# Mutating a nanobody against a plasmid stabilization protein

The target is a plasmid stabilization protein from Eubacteriales. The site considered here combines helical surface with a strand near the N-terminus.

Target sequence: MIIEYLEAALSDLDNITDYYYITFGIDSAQKIYEQIRETVSRLERFPNSGTPSKDRLLKLLGYKEIYSGRFVIVYRADEGEGKVFINHIADTQTDYPNLFK

Starting nanobody (VHH): EVQVVESGGGLVQPGGSLRLSCAASGFTSSFSRYLIAWYRQAPGNQHERVAIILDDSIIAYRDSVKGRFTISRDNAKNTGYLQMNSLKSEDTAVYYCATSETFFLFGADRFDYWGQGTQVTVSS

Backbone model:
């Protein structure tokens, strides 16, 4: 299946890498970026490997979660389109409740 | 050293089409690893990002061009493209291709390498 990052997920990724760059330096920003991208890339072959979302409504809508270290990636596989849509990427320690706005 | 060169600008009537090209060279790694962005600047305005592409999973557009412009790349030719359809007078600007050594920092003002620009003029 083909991966597509939605605009919110791209913004999340950019914010994460920028935070790591400012706080820990360029090598740390590159490492976290590549770690997240590698975790997401597994969904090309294993789109159902995530766990159903903890939010009841998102679970009913077919959203799943996969983890890359402390980050959660919220996604939905659409077999009709042959795509995996990456909706959000969040730090489980800080902003997890706001993922489902 | 990384270099990008734009081409394909010109004068076109409203509703017309142009295809811009961004020829890239000098990367120390495969071209496919690097983001390509298109920016534009009209006289008296700041640069604004029109579109960005890394691969099939990272493509984004400015709202004002969605549905009219298509960004693409041909990694075998080390070339990026911006297909501009249904052109309007507000699309008149110098269009720039941009890239960066740091492909994982793609927020505003992160692009280090810019071409000379190509003029697009939409006039009746």
């Amino acid at each position: 299946m083909i991966i597509e990052y939605l605009e919110a997920a791209l913004s999340d990724l950019d914010n994460i890498t920028d935070y790591y760059y400012i706080t820990f330096g360029i090598d740390s920003a590159q490492k976290i970026y590549e770690q997240i991208r590698e975790t997401v890339s597994r969904l090309e072959r294993f789109p159902n490997s995530g766990t159903p979302s903890k939010d009841r409504l998102l679970k009913l809508l077919g959203y799943k979660e996969i983890y890359s270290g402390r980050f959660v990636i919220v996604y939905r596989a659409d077999e009709g389109e042959g795509k995996v849509f990456i909706n959000h990427i969040a730090d489980t320690q800080t902003d997890y409740p706001n993922l489902f706005k | 050293e990384v270099q990008v060169v734009e081409s394909g600008g010109g004068l076109v009537q409203p509703g017309g089409s142009l295809r811009l090209s961004c020829a890239a060279s000098g990367f120390t790694s495969s071209f496919s690893r690097y983001l390509i962005a298109w920016y534009r600047q009209a006289p008296g305005n700041q640069h604004e990002r029109v579109a960005i592409i890394l691969d099939d999973s990272i493509i984004a557009y400015r709202d004002s061009v969605k549905g009219r412009f298509t960004i693409s790349r041909d990694n075998a030719k080390n070339t990026g493209y911006l297909q501009m359809n249904s052109l309007k007078s507000e699309d008149t600007a110098v269009y720039y291709c941009a890239t960066s050594e740091t492909f994982f920092l793609f927020g505003a003002d992160r692009f280090d390498y810019w071409g000379q620009g190509t003029q697009v003029t939409v006039s009746s």

Every effect on binding described here, like every structure, is computed rather than measured. Numbering is sequential along each chain and follows no antibody scheme.

Initially, the nanobody's CDR2 loop meets target Ile3, Tyr5, Leu10 and Arg37, while CDR3 lies against helical residues from target Leu13 to Tyr33. All mutations are in the nanobody, and each mutant is compared with its parent, the best design so far.

## CDR3 and the helical face

Mutating Phe104 to Gly makes predicted affinity much lower. In the parent, this CDR3 ring rests against target Ile26, Ala29, Gln30 and Tyr33, while its backbone hydrogen-bonds to target Thr17. The mutant cannot be placed reliably, probably because glycine both removes that packing and loosens the loop.

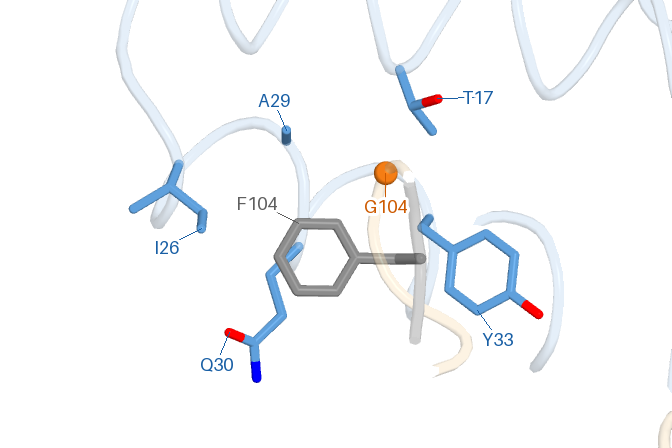
Phe104 to Gly near target Thr17, Ile26 and Tyr33, with the old side chain gray, the new residue orange and target residues blue. The close-ups each come from a single predicted structure, whose polar contacts are dashed; the text counts only contacts that most of the models share.

Together, Ser57 to Met, Phe103 to Arg and Phe104 to Ser weaken the modelled interaction. The parent's Ser57, in CDR2, contacts target Ile3, Tyr5 and Arg37, and both phenylalanines touch target Tyr33. Exchanging two rings for polar groups may cost packing, but no dependable structure emerges, and the effects cannot be separated.

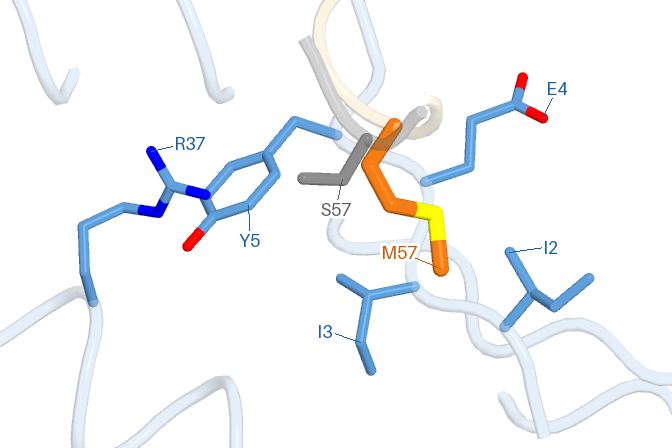
Ser57 to Met, overlaid on the parent's pose near target Ile3, Tyr5 and Arg37.

Leu105 to Ile is predicted to be deleterious. The leucine lies against target Thr17 and Tyr21. Isoleucine has the same size but branches nearer the backbone, so shape may matter here, although the mutant's placement is uncertain.

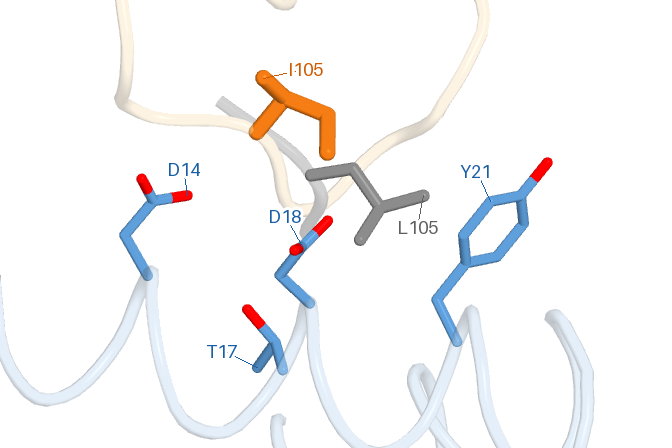
Leu105 to Ile beside target Thr17 and Tyr21.

With Arg110 to Leu, computed binding goes down. The arginine forms a salt bridge with target Asp18, which an uncharged leucine cannot replace. That loss is a plausible cause, though the new complex is too uncertain to inspect.

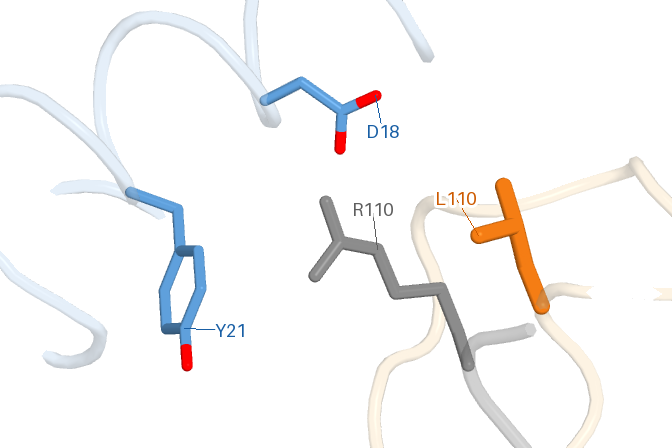
Arg110 to Leu beside target Asp18 and Tyr21.

Combining Thr102 to Asp, Phe104 to Asn and Phe106 to Trp is computed to be strongly unfavorable. The parent's Thr102 only grazes target Ile26, but Phe104 fills the patch around it, and Phe106 meets target Leu13 and Asp14. With no trustworthy model of the mutant, added charge, lost packing and extra bulk all remain possible causes.

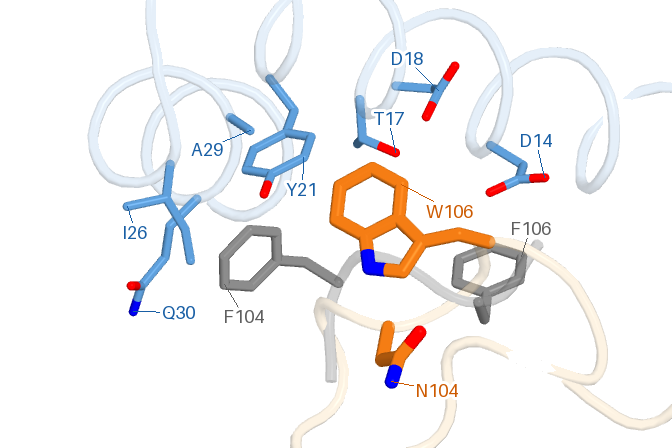
Phe106 to Trp and Phe104 to Asn, overlaid on the parent's pose near target Asp14, Thr17 and Ile26.

Phe103 to Lys lowers predicted affinity. The parent's ring leans on target Tyr33, and a flexible, charged chain is probably a poor substitute for that flat surface. Where the lysine would settle is unclear.

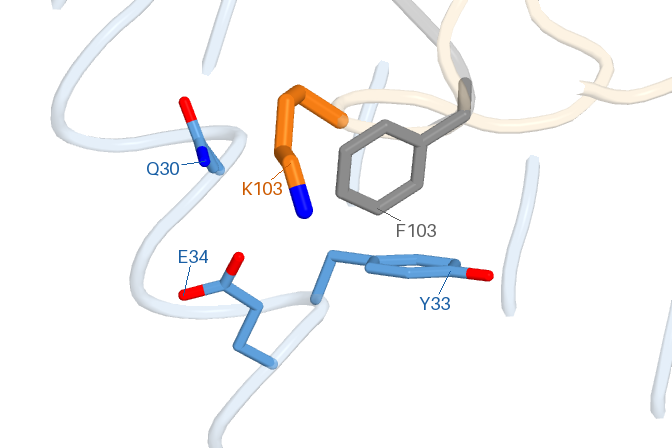
Phe103 to Lys, overlaid on the parent's pose near target Gln30, Tyr33 and Glu34.

## Across the strand and helices

When Ser57 is mutated to Ile, the modelled interaction gets stronger, and this mutant becomes the parent. Serine touches target Ile3 and Tyr5 and hydrogen-bonds to target Arg37 and the Tyr5 backbone. Isoleucine instead packs against target Tyr5 and Arg37, suggesting that nonpolar bulk suits this spot.

The nanobody also shifts. Its Asp55 gains a hydrogen bond to target Tyr33, Ile58 trades target Arg37 for Tyr33, Thr102 reaches target Tyr21, and Phe106 leaves target Asp14. The benefit may therefore extend beyond the mutated side chain.

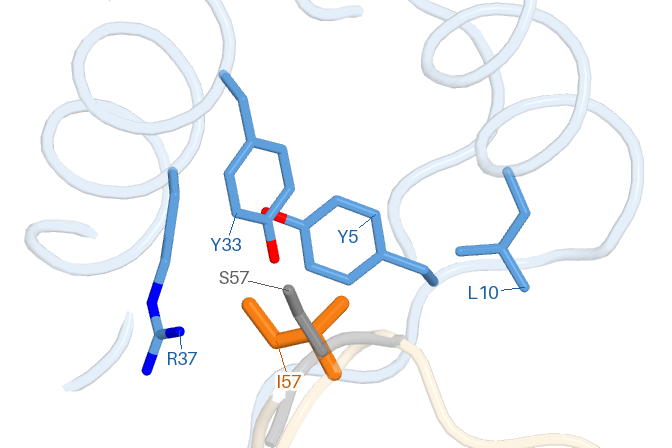
Ser57 to Ile near target Tyr5 and Arg37, with the old binder overlaid on the new pose.

Leu54 to Asp, Thr102 to Asp and Phe103 to Val together send computed binding sharply down. In this parent, Leu54 touches target Tyr33, Thr102 touches target Tyr21, and Phe103 now spans target Thr17, Ile26, Ala29, Gln30 and Tyr33. Two carboxylates and a smaller side chain probably cover these surfaces poorly, though the mutant's arrangement is unresolved.

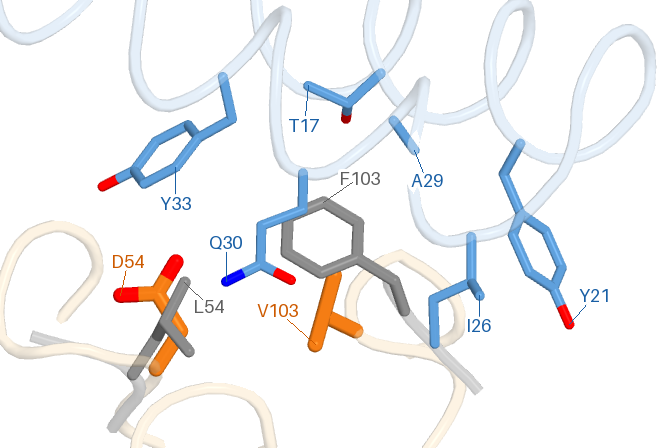
Phe103 to Val and Leu54 to Asp, overlaid on the parent's pose near target Ile26 and Tyr33.

A mutant carrying Arg33 to Asp, Ile58 to Met and Ser100 to Gly has much lower predicted affinity. The parent's Arg33, in CDR1, contacts target Ile26 and Gln30 and pairs with target Asp27, so reversing its charge could cause repulsion. Ile58 touches target Tyr33, while Ser100 has no stable partner. No reliable complex is available to distinguish their contributions.

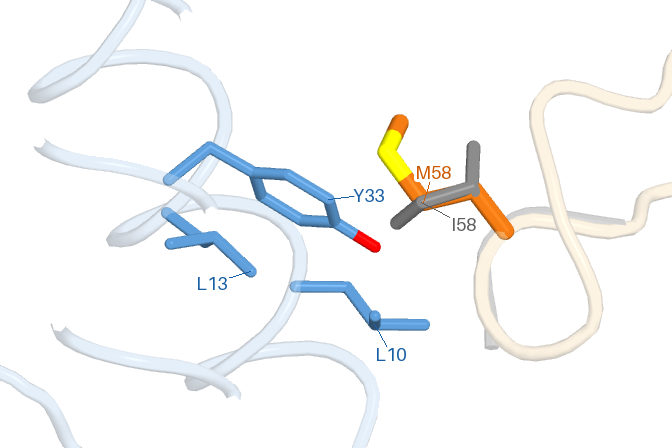
Ile58 to Met, overlaid on the parent's pose near target Leu10, Leu13 and Tyr33.

Combining Ile58 to Thr, Phe106 to Leu and Phe111 to Ile is computed to be strongly favorable, and all three are carried forward. Nanobody position 58 moves from target Tyr33 to Tyr5. Leu106 keeps the phenylalanine's contact with target Leu10 and adds target Asp14, while position 111 makes no lasting contact before or after.

The nanobody shifts again: framework Arg49 pairs with target Glu7, and Ile57 leaves target Tyr5 while gaining Val40 and Ser41. Meanwhile, Thr102 loses target Tyr21 and Phe103 loses target Thr17. The smaller side chains may allow a better overall fit, but none can be credited alone.

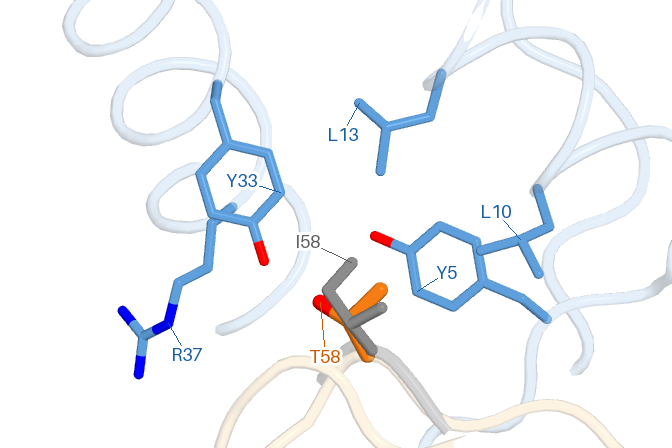
Ile58 to Thr near target Tyr5 and Tyr33, with the old binder overlaid on the new pose.

## CDR2 around target Arg37 and Leu10

With Ile57 to Thr, Thr58 to Val and Thr102 to Ser, the modelled interaction gets much weaker. The parent's Ile57 nestles among target Ile3, Arg37, Val40, Ser41 and Glu44, of which threonine keeps only Ser41. Val58 retains target Tyr5 and adds Tyr33 and Arg37, but position 102 loses target Tyr33, and nanobody Asp56 loses its salt bridge to target Arg37. The new packing apparently cannot offset these losses.

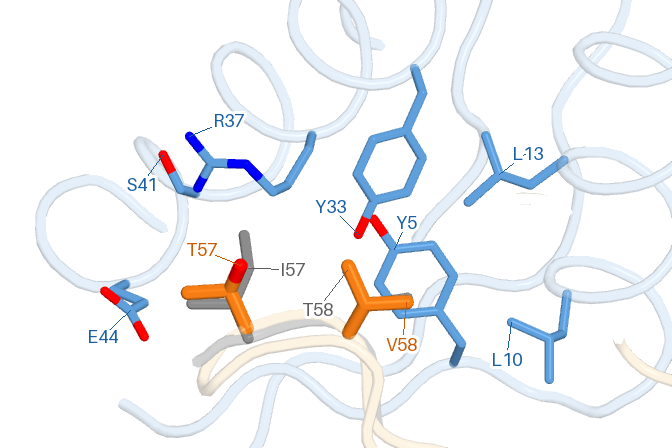
Ile57 to Thr and Thr58 to Val near target Tyr5, Arg37 and Ser41.

Ile52 to Ala is predicted to be deleterious. Isoleucine only brushes target Leu10, and alanine has no consistent contact. Although nanobody Arg33 and Thr58 gain contacts, Arg49 loses target Glu7, and Ile59 and Ala60 lose their respective backbone hydrogen bond and packing with target Tyr5. Ile52 may thus help position residues that touch the target directly.

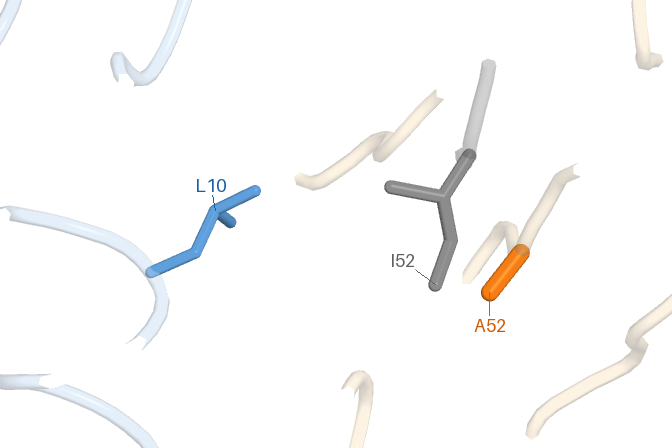
Ile52 to Ala beside target Leu10.

Mutating Asp55 to Gln makes computed binding fall steeply. The aspartate hydrogen-bonds to target Tyr33 and lies against target Arg37 in a salt bridge. The longer, neutral glutamine hardly reaches that arginine, and Ile57 loses target Ile3, Val40 and Glu44. A new backbone hydrogen bond from Leu106 to target Asp14 seems insufficient compensation.

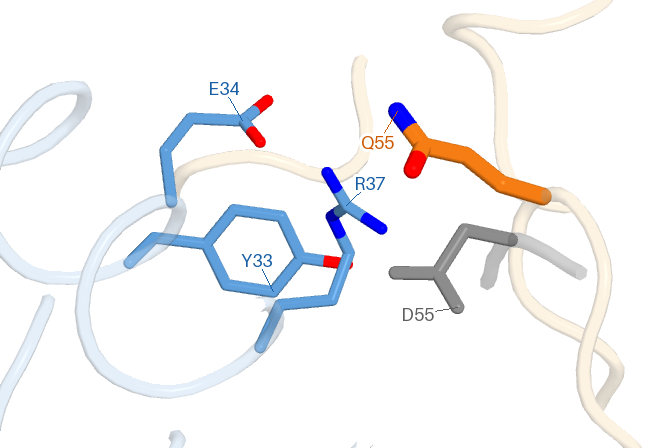
Asp55 to Gln beside target Tyr33, Glu34 and Arg37.

## The acidic helix and the wider interface

Tyr61 to Trp, Phe104 to Leu and Arg110 to Gly together lower predicted affinity greatly. In the parent, Tyr61 touches target Glu4, Phe104 covers target Tyr21 and Ile26, and Arg110 bridges target Asp14 and Asp18. Glycine cannot supply those salt bridges, but without a credible mutant structure, the other mutations remain suspects too.

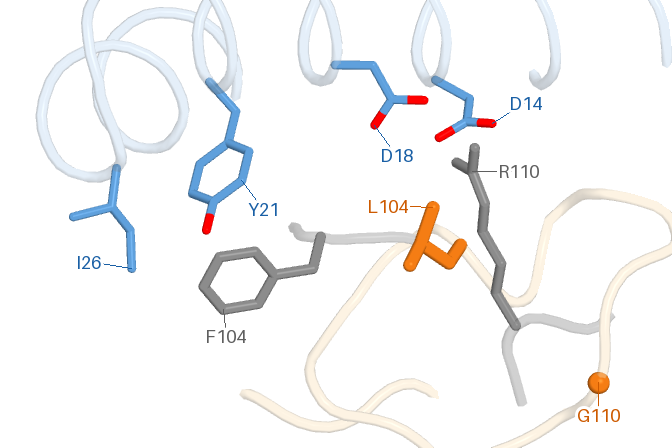
Phe104 to Leu and Arg110 to Gly, overlaid on the parent's pose near target Asp14, Asp18, Tyr21 and Ile26.

Arg110 to Tyr is computed to be unfavorable. Tyrosine hydrogen-bonds to target Asp18 and rests on target Tyr21, but gives up arginine's salt bridges. Elsewhere, Phe104 gains contacts, Phe103 loses target Gln30, and target Glu7 loses nanobody Arg49 while coming near the like-charged nanobody Asp63. Taken with the leucine mutant, this suggests that positive charge matters at position 110.

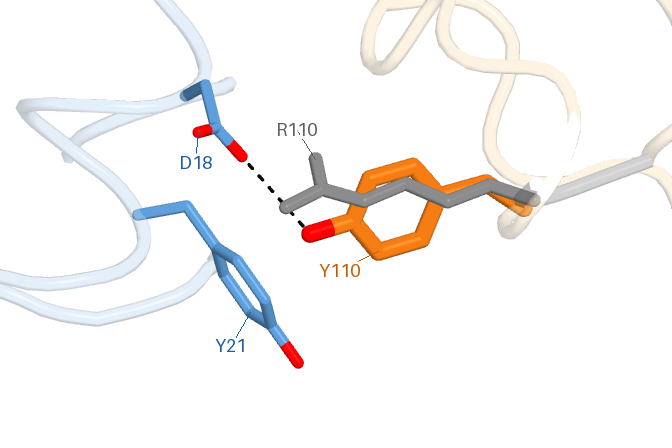
Arg110 to Tyr near target Asp18 and Tyr21, with the old binder overlaid on the new pose.

The combination of Arg33 to Ser, Ile57 to Thr and Leu105 to Gly is predicted to be highly deleterious. Nanobody positions 33 and 105 lose only glancing contacts, with target Gln30 and Asp14 respectively. Thr57 keeps just target Glu44, adding a hydrogen bond to it. Despite new packing by Ile59 and Leu106, Leu54 loses target Tyr33, Asp55 its hydrogen bond there, and Asp56 its bridge to target Arg37. A poorer CDR2 fit is plausible, although Thr57 is never tested alone.

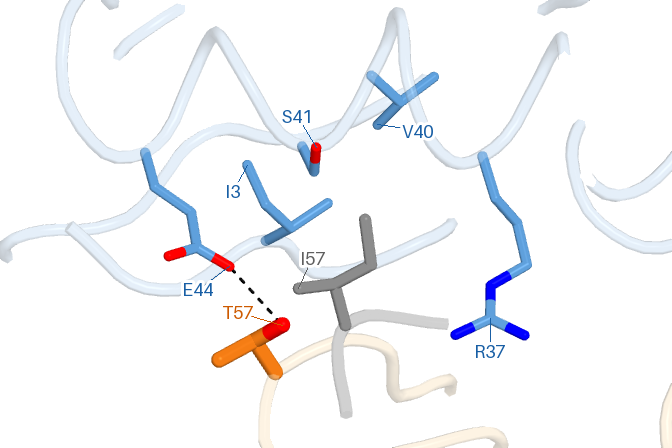
Ile57 to Thr among target Ile3, Arg37, Val40, Ser41 and Glu44.

## The strand edge and its neighbors

With Ile59 to Tyr, Tyr61 to Phe and Leu106 to Tyr, computed binding drops sharply. The parent's Ile59 makes a backbone-to-backbone hydrogen bond with target Tyr5, Tyr61 meets target Glu4, and Leu106 sits against target Leu10 and Asp14. Larger rings at 59 and 106 might disturb this fit, but the mutant's geometry is too doubtful to tell.

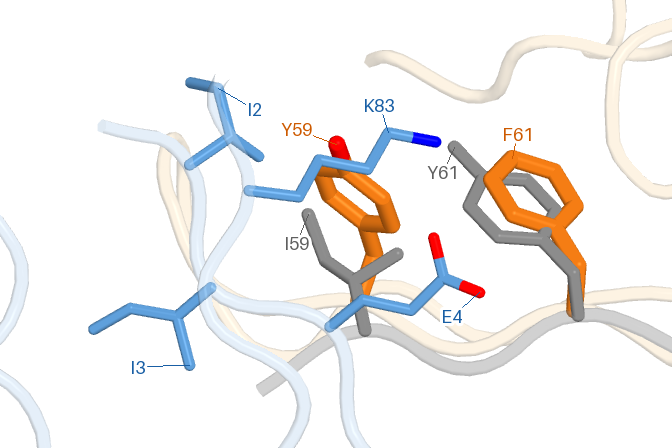
Ile59 to Tyr and Tyr61 to Phe near target Ile2, Ile3, Glu4 and Lys83.

Asp55 to Gln, Ile59 to Asp and Leu106 to Tyr make the modelled interaction far weaker. No convincing complex forms in the model. Glutamine at 55 is already costly alone, where it loses the bonds to target Tyr33 and Arg37, so this result says little about the mutations beside target Tyr5 and Leu10.

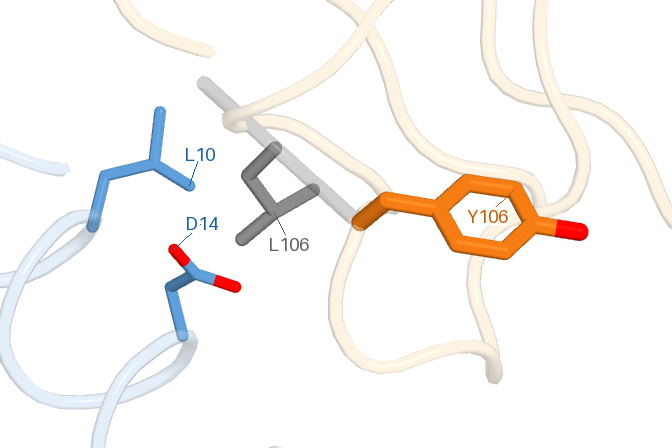
Leu106 to Tyr, overlaid on the parent's pose near target Leu10 and Asp14.

For Asp55 to Ala, predicted affinity is much lower. Alanine's side chain can neither hydrogen-bond to target Tyr33 nor pair with target Arg37, and the mutant has no well-defined placement. Since both a longer and a shorter neutral residue fare badly, the carboxylate itself probably matters.

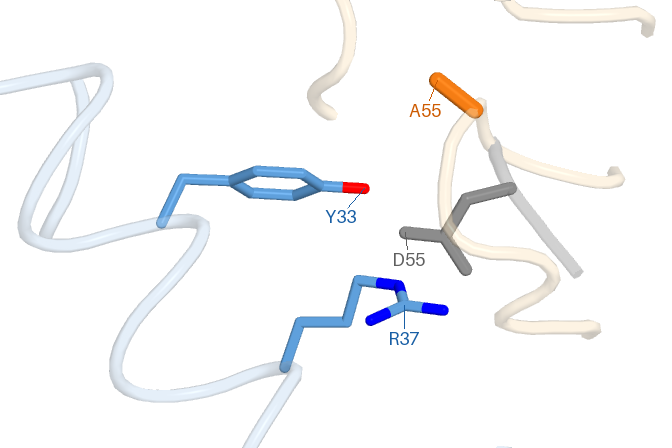
Asp55 to Ala, overlaid on the parent's pose near target Tyr33 and Arg37.

## The interface as a whole

The best design carries Ser57 to Ile, Ile58 to Thr, Phe106 to Leu and Phe111 to Ile. Its predicted affinity is much higher than the starting nanobody's, and its interface is modelled with moderate confidence.

Final sequence: EVQVVESGGGLVQPGGSLRLSCAASGFTSSFSRYLIAWYRQAPGNQHERVAIILDDITIAYRDSVKGRFTISRDNAKNTGYLQMNSLKSEDTAVYYCATSETFFLLGADRIDYWGQGTQVTVSS

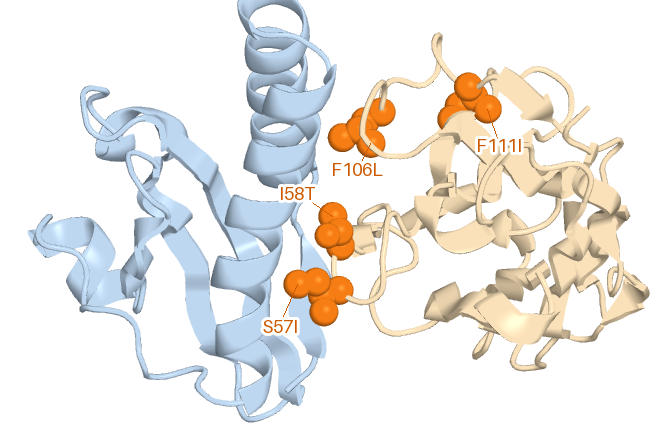
The final complex, with the target pale blue, the binder pale orange and side chains that differ from the start as orange spheres.

In CDR2, the predictions favor aspartate at 55, facing target Tyr33 and Arg37, and a nonpolar isoleucine at 57, between target Ile3 and the helix around Val40. The binder's Thr58 through Tyr61 follow the target strand, apparently supported by Ile52, while framework Arg49 and Lys66 pair with target Glu7 and Glu4.

In CDR3, they favor phenylalanines at 103 and 104 around target Ile26, leucine over isoleucine at 105, and a positive charge at 110 for target Asp14 and Asp18. Thr58, Leu106 and Ile111 are supported only as a set.

The predictions argue against neutralizing binder positions 55 or 110, replacing the rings at 103 and 104 with tiny or polar residues, and trimming Ile52 merely because it makes so little contact.